Designing a minibinder against SirA

The target is the sporulation inhibitor of replication protein SirA from Heyndrickxia.

Target sequence: MRSYSIYLIKEEFAQYYYGRERMFFNLFHQYAHVSGSLKNVLSRQIHYITKPIPLLSVHHVLQPLFSDTSNMTKTGACQLLSKKEGQVLEVTIEERMLQLNVYGSYDTETAVFEILRNFKGDLLAIDYDHKRFGWIKPVKERKFV

Starting binder sequence: PDRFEALVQRLRPEVRSLASQMKRRKVARLFLSEFDSAAAKLRAAEGDEEAREEYADQLELVHFLATLWVMKWKGEKDPDEQ

Computed backbone of the complex, before any changes:
Amino acid sequence: MRSYSIYLIKEEFAQYYYGRERMFFNLFHQYAHVSGSLKNVLSRQIHYITKPIPLLSVHHVLQPLFSDTSNMTKTGACQLLSKKEGQVLEVTIEERMLQLNVYGSYDTETAVFEILRNFKGDLLAIDYDHKRFGWIKPVKERKFV
Amino acid sequence: PDRFEALVQRLRPEVRSLASQMKRRKVARLFLSEFDSAAAKLRAAEGDEEAREEYADQLELVHFLATLWVMKWKGEKDPDEQ
Repeated sequence: MRSYSIYLIKEEFAQYYYGRERMFFNLFHQYAHVSGSLKNVLSRQIHYITKPIPLLSVHHVLQPLFSDTSNMTKTGACQLLSKKEGQVLEVTIEERMLQLNVYGSYDTETAVFEILRNFKGDLLAIDYDHKRFGWIKPVKERKFV
Repeated sequence: PDRFEALVQRLRPEVRSLASQMKRRKVARLFLSEFDSAAAKLRAAEGDEEAREEYADQLELVHFLATLWVMKWKGEKDPDEQ
């Protein structure tokens, strides 16, 4: 199974930290592994640099990939599921994060990333297992002059 | 000094300066404590390049978090102070 966490980064921080996206990765990765006062600080910073996932907009963009699925609602989350021959695709829409879980060919998550390019916003996709991250769409670099 | 010690020496005064700008003294002490802890672990991990990279990432994260904290509250009151 391959897993991706996708965050909507505020435009000002996406532009300001362009080329330094490892800082975002480190922030989100540490939040998953710490407790106590440091976790509270990390939570505040995550809220500061991210935007809530706009559920209806993201659901609308993703819908073509899940036309044969039932929606499942968990506490505070919307879940989309698509099962096809040799493939499983699950998207969970949380308050500030999209969780993508995939079984099968890599074409499965490529289709999700391609359709998410229709969403207006700076989405950063993170693969914690392989320590990889990247923007769904190119981010415009903010230059100093 | 090696690249890890150079990183510690570059970031430590910056983290201390950022912490001095924080109104929340408990938060300032947290950043200083987390930085010094990661630096100590980095120095103790001599000979383990992978571990030293992880601690170096932690040093940069603490600096990043402190930077964001000062940026967030520089022109605004901490909600907990209201």

All structures here, and every verdict on whether a change strengthens, weakens or maintains binding, are computed rather than measured.

Q: In trial 1, would changing leucine 68 to tyrosine, in the binder's third helix, disrupt predicted binding to the target?

A: Yes, predicted binding suffers. Tyrosine replaces an aliphatic side chain with a larger ring and a hydroxyl, but neither design can be placed reliably on the target, so contacts cannot explain the loss. The starting design remains the parent, meaning the best design so far, on which each trial builds and against which it is judged.

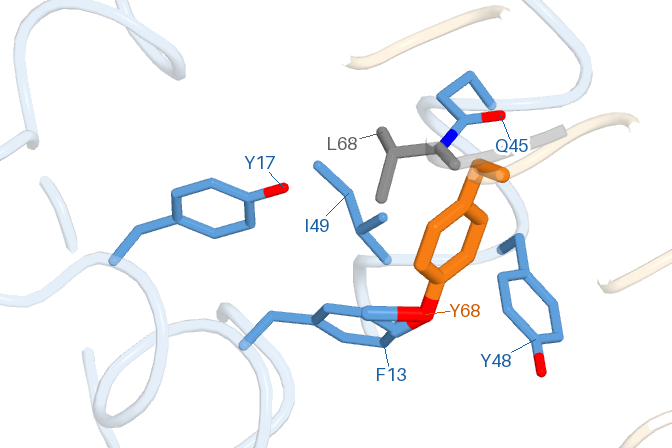
Leucine 68 to tyrosine, with the old side chain in gray, the new one in orange, and target residues including Phe13, Gln45 and Tyr48 in blue. Here and below, any dashes link polar atoms that lie close in one sampled model; the text follows the consensus of the predictions, so the two can differ.

Q: In trial 2, will changing arginine 24 to isoleucine in a loop and leucine 65 to phenylalanine in the third helix let the modelled binder engage the target more strongly?

A: No, it is expected to engage less strongly. The pair removes a positive charge and adds hydrophobic bulk. There is still no dependable placement to interpret, and neither change can be blamed alone.

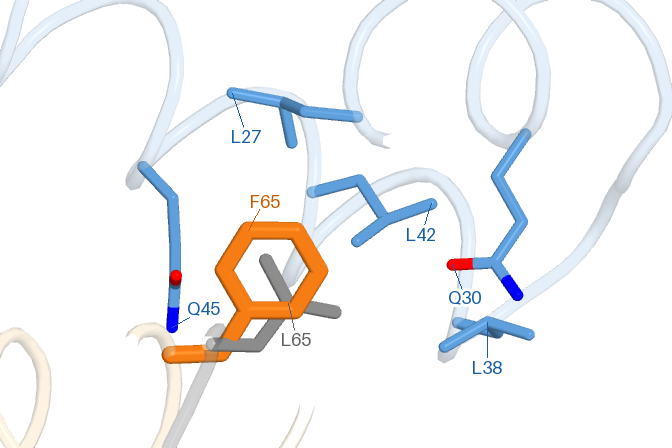
Leucine 65 to phenylalanine, with target residues including Leu38, Leu42 and Gln45.

Q: Is predicted binding tighter or looser after trial 3 changes leucine 30 to aspartate and glutamate 34 to isoleucine, both in the binder's second helix?

A: Looser, by the prediction. In effect, a hydrophobic and an acidic side chain trade places across one helical turn. Aspartate is a poor helix former, which may contribute, but the binder's position on the target remains uncertain.

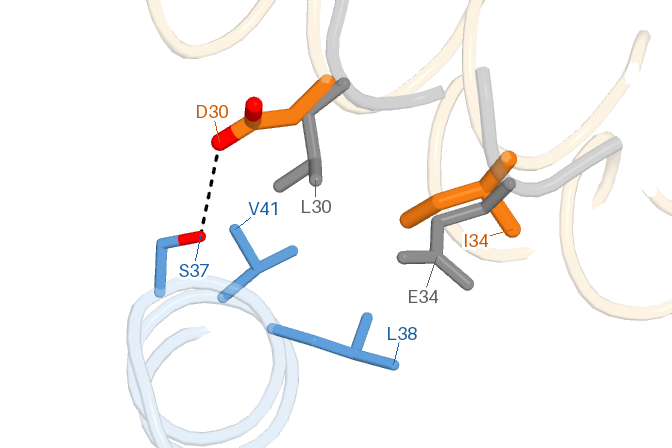
Leucine 30 to aspartate and glutamate 34 to isoleucine, with target Ser37, Leu38 and Val41.

Q: In trial 4, does changing glutamate 60 to proline, in the binder's third helix, help or hurt?

A: It hurts predicted binding. Proline lacks the backbone hydrogen that helps hold a helix together, so it may bend or loosen this one. That is an inference from general chemistry, as neither version yields trustworthy contacts.

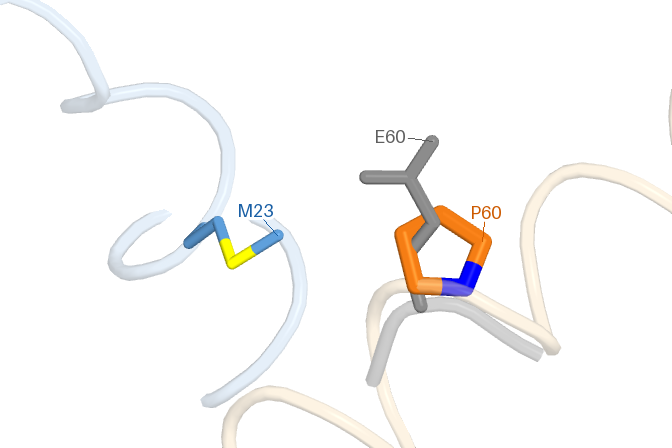
Glutamate 60 to proline, with target Met23.

Q: In trial 5, how does changing leucine 30 to asparagine alter the way the binder recognises the target?

A: Modelled recognition worsens. This time the second-helix leucine is replaced alone, so the loss belongs to this position. The result suggests that a small polar side chain is a poor substitute, although no settled complex shows why.

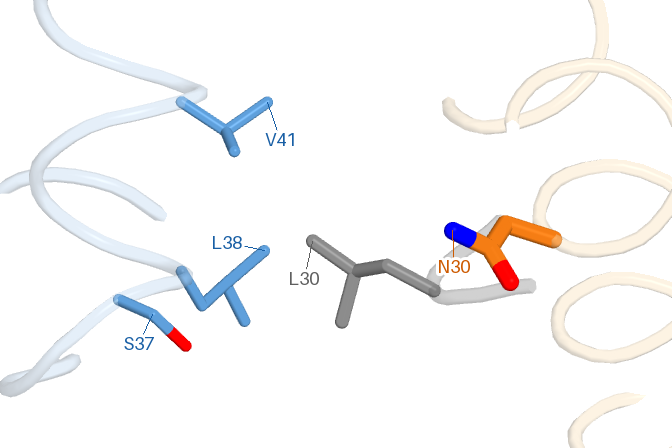
Leucine 30 to asparagine, with target Ser37, Leu38 and Val41.

Q: In trial 6, would changing phenylalanine 31 to methionine in the binder's second helix and phenylalanine 64 to arginine in its third disrupt predicted binding?

A: Yes, binding is computed to weaken. Two aromatic rings give way to flexible side chains, one of them charged. The arrangement of the two proteins is unclear both before and after, and the effects cannot be separated. The starting design is still the parent.

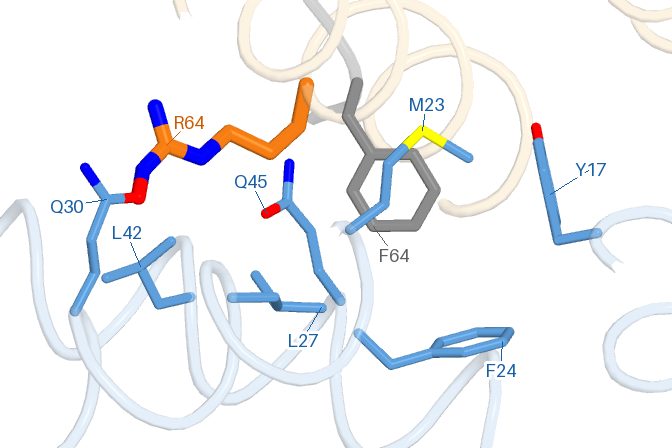
Phenylalanine 64 to arginine, with target residues including Tyr17, Met23 and Phe24.

Q: In trial 7, will changing aspartate 80 to glutamate, in the loop at the end of the chain, let the modelled binder engage the target more strongly?

A: Yes, far more strongly in the prediction, and the binder now takes a definite position on the target. Yet Glu80 keeps the same charge, adds only one methylene group and makes no lasting contact with SirA, so its contacts do not explain the gain. This design becomes the parent.

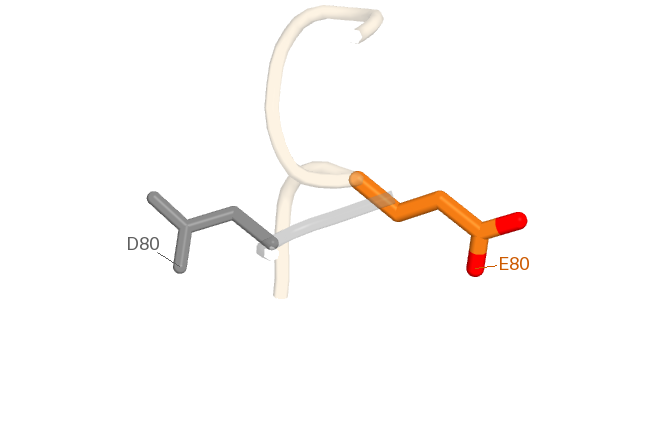
Aspartate 80 to glutamate, with the old binder laid onto the new pose and no target residue near enough to draw.

Q: Is predicted binding tighter or looser after trial 8 changes glutamate 14 to aspartate in the binder's first helix and lysine 74 to glycine in a loop?

A: It is predicted to be looser. Neither position touches the target consistently before or after, but contacts shift elsewhere. Binder Leu61 trades target Gln30 for Met23, and binder Glu34 meets target Leu38, while binder Phe64 and Leu65 lose target Phe24 and Leu42, respectively. The lost hydrophobic packing may outweigh the gains. Neither change is kept.

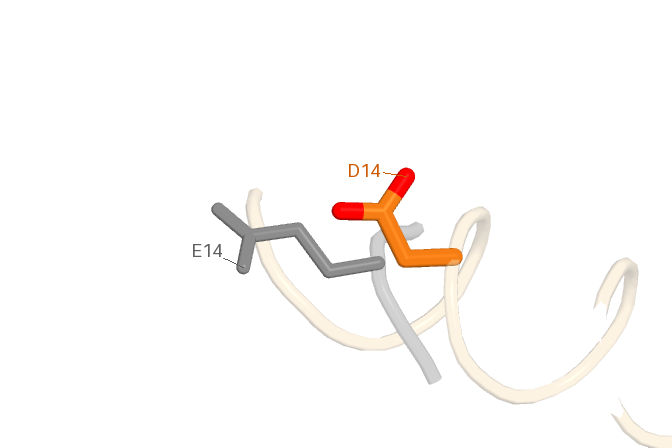
Glutamate 14 to aspartate, with no target residue close enough to show.

Q: In trial 9, does changing leucine 30 to valine, in the binder's second helix, help or hurt?

A: It hurts predicted binding badly. In the parent, Leu30 rests against target Ser37 and Leu38, and with valine the binder loses its defined placement. Valine is also hydrophobic, but it is shorter and branches next to the backbone, so leucine's reach or its suitability for a helix probably matters. Leu30 stays.

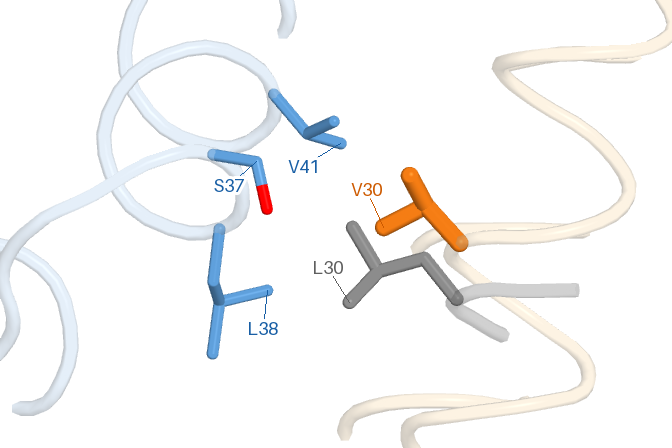
Leucine 30 to valine, with target Ser37, Leu38 and Val41.

Q: In trial 10, how does changing valine 27 to isoleucine, in the second helix, alter the way the binder recognises the target?

A: Predicted recognition is essentially unchanged. Binder Val27 only grazes target Val41, and isoleucine does the same. The position seems to lie at the rim of the interface, where an extra carbon adds little. The parent keeps valine.

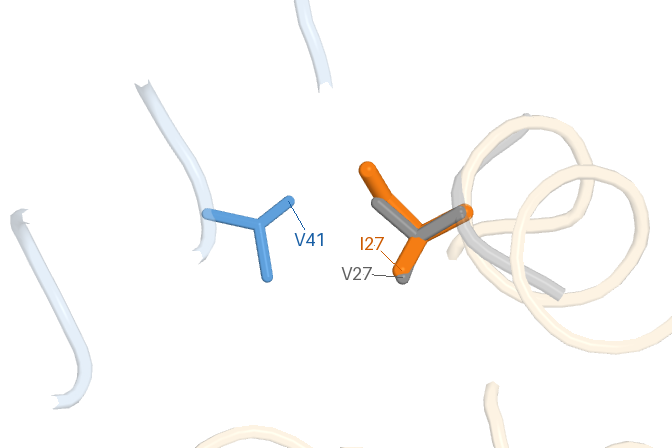
Valine 27 to isoleucine, with target Val41.

Q: In trial 11, would changing leucine 61 to valine and phenylalanine 64 to valine, both in the binder's third helix, disrupt predicted binding?

A: Yes, modelled binding is severely disrupted. Binder Leu61 lies against target Asn26, Leu27 and Gln30, and binder Phe64 against target Tyr17, Met23 and Phe24. With two valines, no reliable complex emerges. The smaller side chains probably leave this largely hydrophobic surface uncovered, though the share of each is unknown. Both changes are dropped.

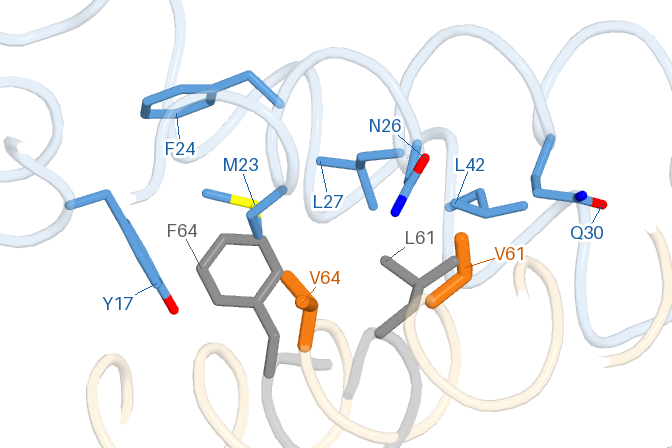
Leucine 61 to valine and phenylalanine 64 to valine, with target residues including Tyr17, Met23, Phe24 and Leu27.

Q: In trial 12, will changing serine 37 to glutamate in the second helix and leucine 61 to phenylalanine in the third let the modelled binder engage the target more strongly?

A: Yes, it is predicted to engage much more strongly. Binder Phe61 retains leucine's contacts with target Asn26, Leu27 and Gln30 and also reaches Met23, whose flexible, sulfur-containing side chain suits an aromatic ring. Nearby, binder Asp57 gains a hydrogen bond to target Asn26, and binder Glu60 settles against target Met23. Binder position 37 has no persistent contact as either serine or glutamate. The ring is therefore the likelier cause, but the trial does not isolate it. Both changes join Glu80 in the new parent.

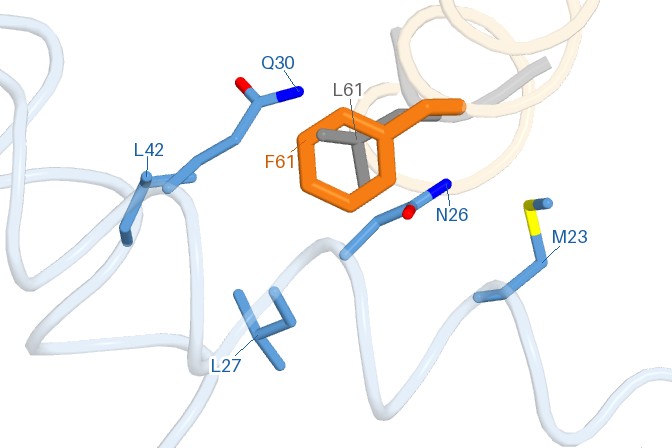
Leucine 61 to phenylalanine, with target residues including Met23, Asn26, Leu27 and Gln30.

Q: Is predicted binding tighter or looser after trial 13 changes aspartate 57 to tyrosine and tryptophan 73 to phenylalanine, both in the binder's third helix?

A: Looser, as computed. Binder Asp57 forms a salt bridge with target Arg22 and a hydrogen bond to target Asn26. Tyrosine gives these up, instead lying against target Arg22, Met23 and Asn26 and hydrogen bonding to the backbone of the first two. At binder position 73, phenylalanine keeps tryptophan's contacts with target Arg44 and Tyr48 but loses Gln45.

Elsewhere, binder Glu54 takes up a salt bridge with target Arg22, binder Val27 and Met71 pack against target Val41 and Tyr48, respectively, and binder Glu60 leaves target Met23. The new contacts apparently do not repay the lost ones, and the parent stands.

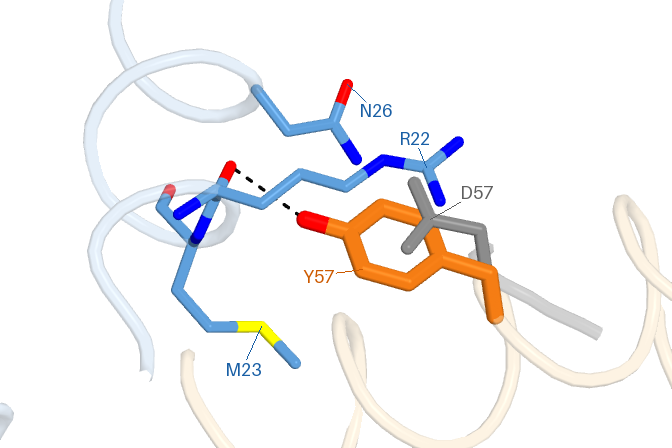
Aspartate 57 to tyrosine, with target Arg22, Met23 and Asn26.

Q: In trial 14, does changing valine 27 to asparagine in the binder's second helix and phenylalanine 61 to isoleucine in its third help or hurt?

A: It hurts predicted binding greatly, and the binder no longer has a clear position. Its Val27 only brushes target Val41, whereas its Phe61 spans target Met23, Asn26, Leu27 and Gln30. Isoleucine probably cannot cover that patch as a flat ring does, though the asparagine may also contribute. Neither change is carried forward.

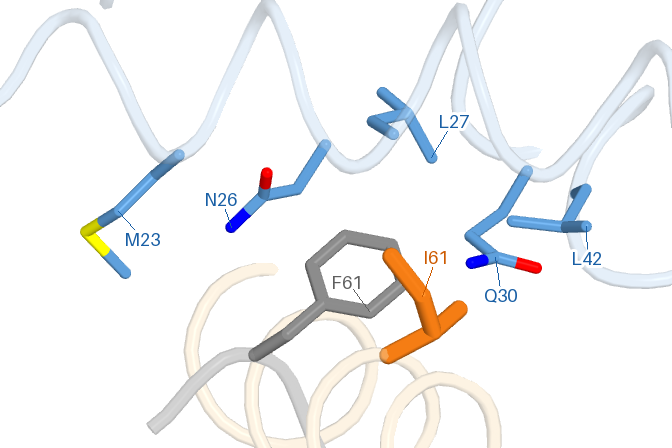
Phenylalanine 61 to isoleucine, with target residues including Met23, Asn26, Leu27 and Gln30.

Q: In trial 15, how does changing arginine 24 to aspartate in a loop and phenylalanine 61 to glutamate in the third helix alter the way the binder recognises the target?

A: Predicted recognition worsens sharply. Binder Arg24 sits near the like charge of target Arg44, so aspartate could in principle relieve a repulsion. Glutamate, however, puts a charge where the ring meets hydrophobic target Met23 and Leu27, which plausibly costs more. The resulting complex is too uncertain to confirm either effect, and the parent is retained.

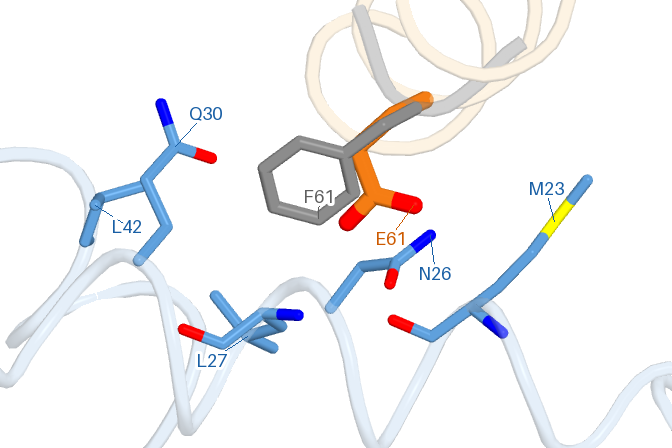
Phenylalanine 61 to glutamate, with target residues including Met23, Asn26, Leu27 and Gln30.

Q: In trial 16, would changing leucine 65 to tyrosine in the binder's third helix and glutamate 76 to tyrosine in the following loop disrupt predicted binding?

A: Yes, computed binding falls steeply. Binder Leu65 fits against target Leu42 and Gln45, with a backbone hydrogen bond to the latter, while binder Glu76 forms a salt bridge with target Arg44. The variant finds no dependable placement. A ring may crowd position 65, consistent with trial 2, and tyrosine at 76 cannot supply the negative charge. Either could be responsible, and both are discarded.

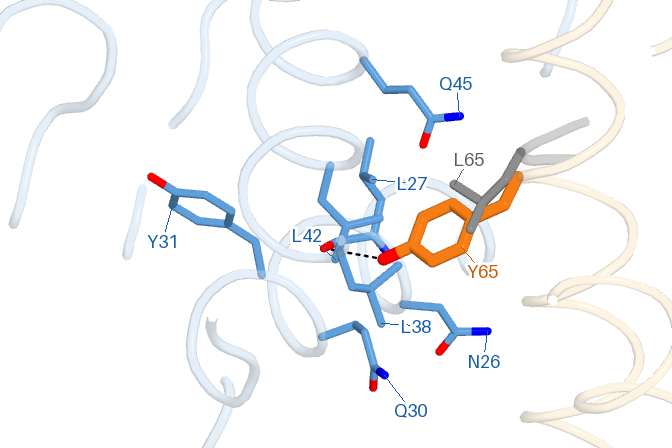
Leucine 65 to tyrosine, with target residues including Leu38, Leu42 and Gln45.

Q: In trial 17, will changing phenylalanine 64 to asparagine, in the third helix, let the modelled binder engage the target more strongly?

A: No, the prediction is that it engages far less strongly. The parent's ring nestles among target Tyr17, Met23 and Phe24, and without it the binder's placement becomes uncertain. Made alone, this change shows that the position matters in its own right. A need for a large nonpolar surface would also fit the losses in the trials that put arginine or valine here. Phe64 stays.

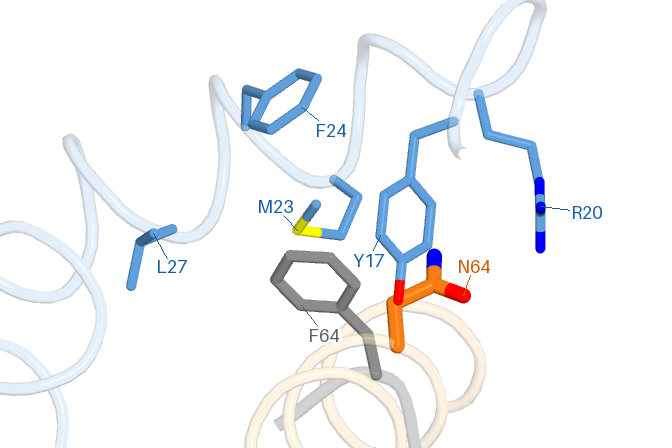
Phenylalanine 64 to asparagine, with target residues including Tyr17, Met23 and Phe24.

Q: Is predicted binding tighter or looser after trial 18 changes phenylalanine 61 to serine and lysine 72 to phenylalanine, both in the binder's third helix?

A: It is expected to be much looser. Serine is probably too small and polar to replace the ring against target Met23, Asn26, Leu27 and Gln30. Binder Lys72 leans on target Tyr48, and with no credible complex for the variant, the effect of phenylalanine there cannot be read. The parent is unchanged.

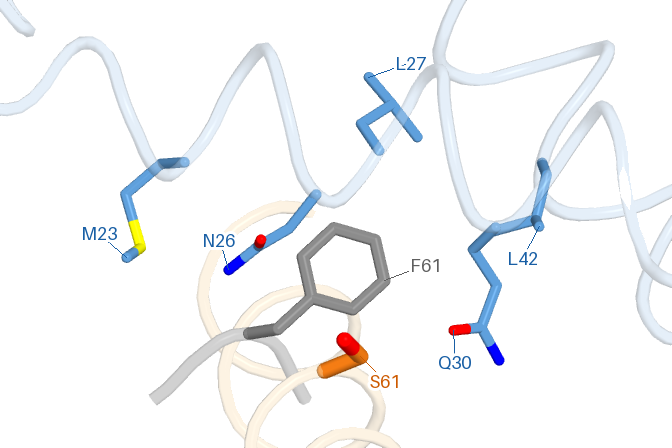
Phenylalanine 61 to serine, with target residues including Met23, Asn26, Leu27 and Gln30.

Q: In trial 19, does changing leucine 30 to glutamine, in the binder's second helix, help or hurt?

A: It hurts predicted binding heavily, leaving the binder without a settled position. Glutamine has ample length, but offers a polar amide where leucine presses against target Ser37 and Leu38. Taken with aspartate, asparagine and valine, it suggests that this site needs both reach and a nonpolar tip. The change is not kept.

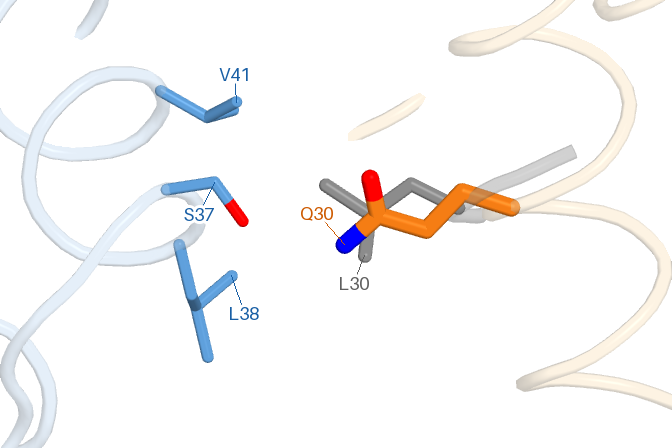
Leucine 30 to glutamine, with target Ser37, Leu38 and Val41.

The best design overall comes from trial 12 and carries serine 37 to glutamate, leucine 61 to phenylalanine and aspartate 80 to glutamate. It is predicted to bind far better than the starting design, through a confidently modelled interface.

Final binder sequence: PDRFEALVQRLRPEVRSLASQMKRRKVARLFLSEFDEAAAKLRAAEGDEEAREEYADQLEFVHFLATLWVMKWKGEKDPEEQ

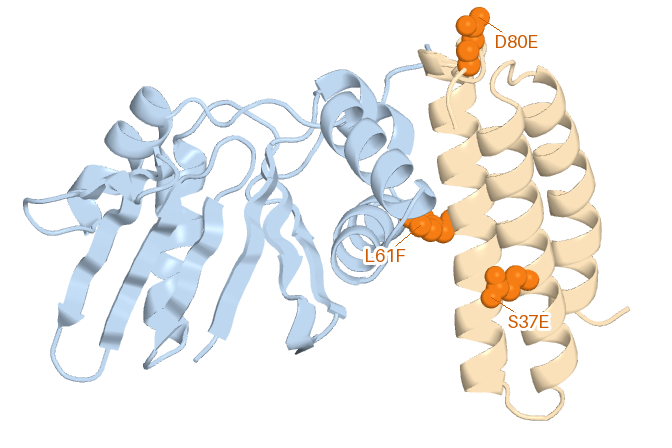
The whole final complex, with the target in pale blue, the binder in pale orange and the side chains that differ from the start as orange spheres.

Against SirA, the predictions favor a binder that lays a hydrophobic helical face across the target's helices. The third helix carries most of the interface, with Phe61 against target Met23, Asn26, Leu27 and Gln30, and Phe64 against target Tyr17, Met23 and Phe24. Phenylalanine fares best at both, although position 61 is never changed alone. Leucine appears preferable to a ring at binder position 65, beside target Leu42 and Gln45, and more tentatively at 68, among target Phe13, Gln45, Tyr48 and Ile49. From the second helix, Leu30 supplies nonpolar reach toward target Ser37 and Leu38. Binder Phe31, Trp69, Met71, Lys72 and Trp73 extend the packing over target Phe13, Val41, Arg44, Gln45 and Tyr48, though their separate contributions are untested.

Around that core, the favored design pairs acids with the target's arginines, binder Asp57 with target Arg22 and binder Glu76 with target Arg44, while binder Asp57 and Gln58 hydrogen bond to target Asn26 and Gln30, respectively. The predictions also favor glutamate at binder position 80, for reasons the contacts do not reveal. They weigh against smaller, polar or charged replacements at binder positions 30, 61 and 64, against proline within the third helix and, on the evidence of paired changes only, against trading the salt-bridging acids for aromatic bulk.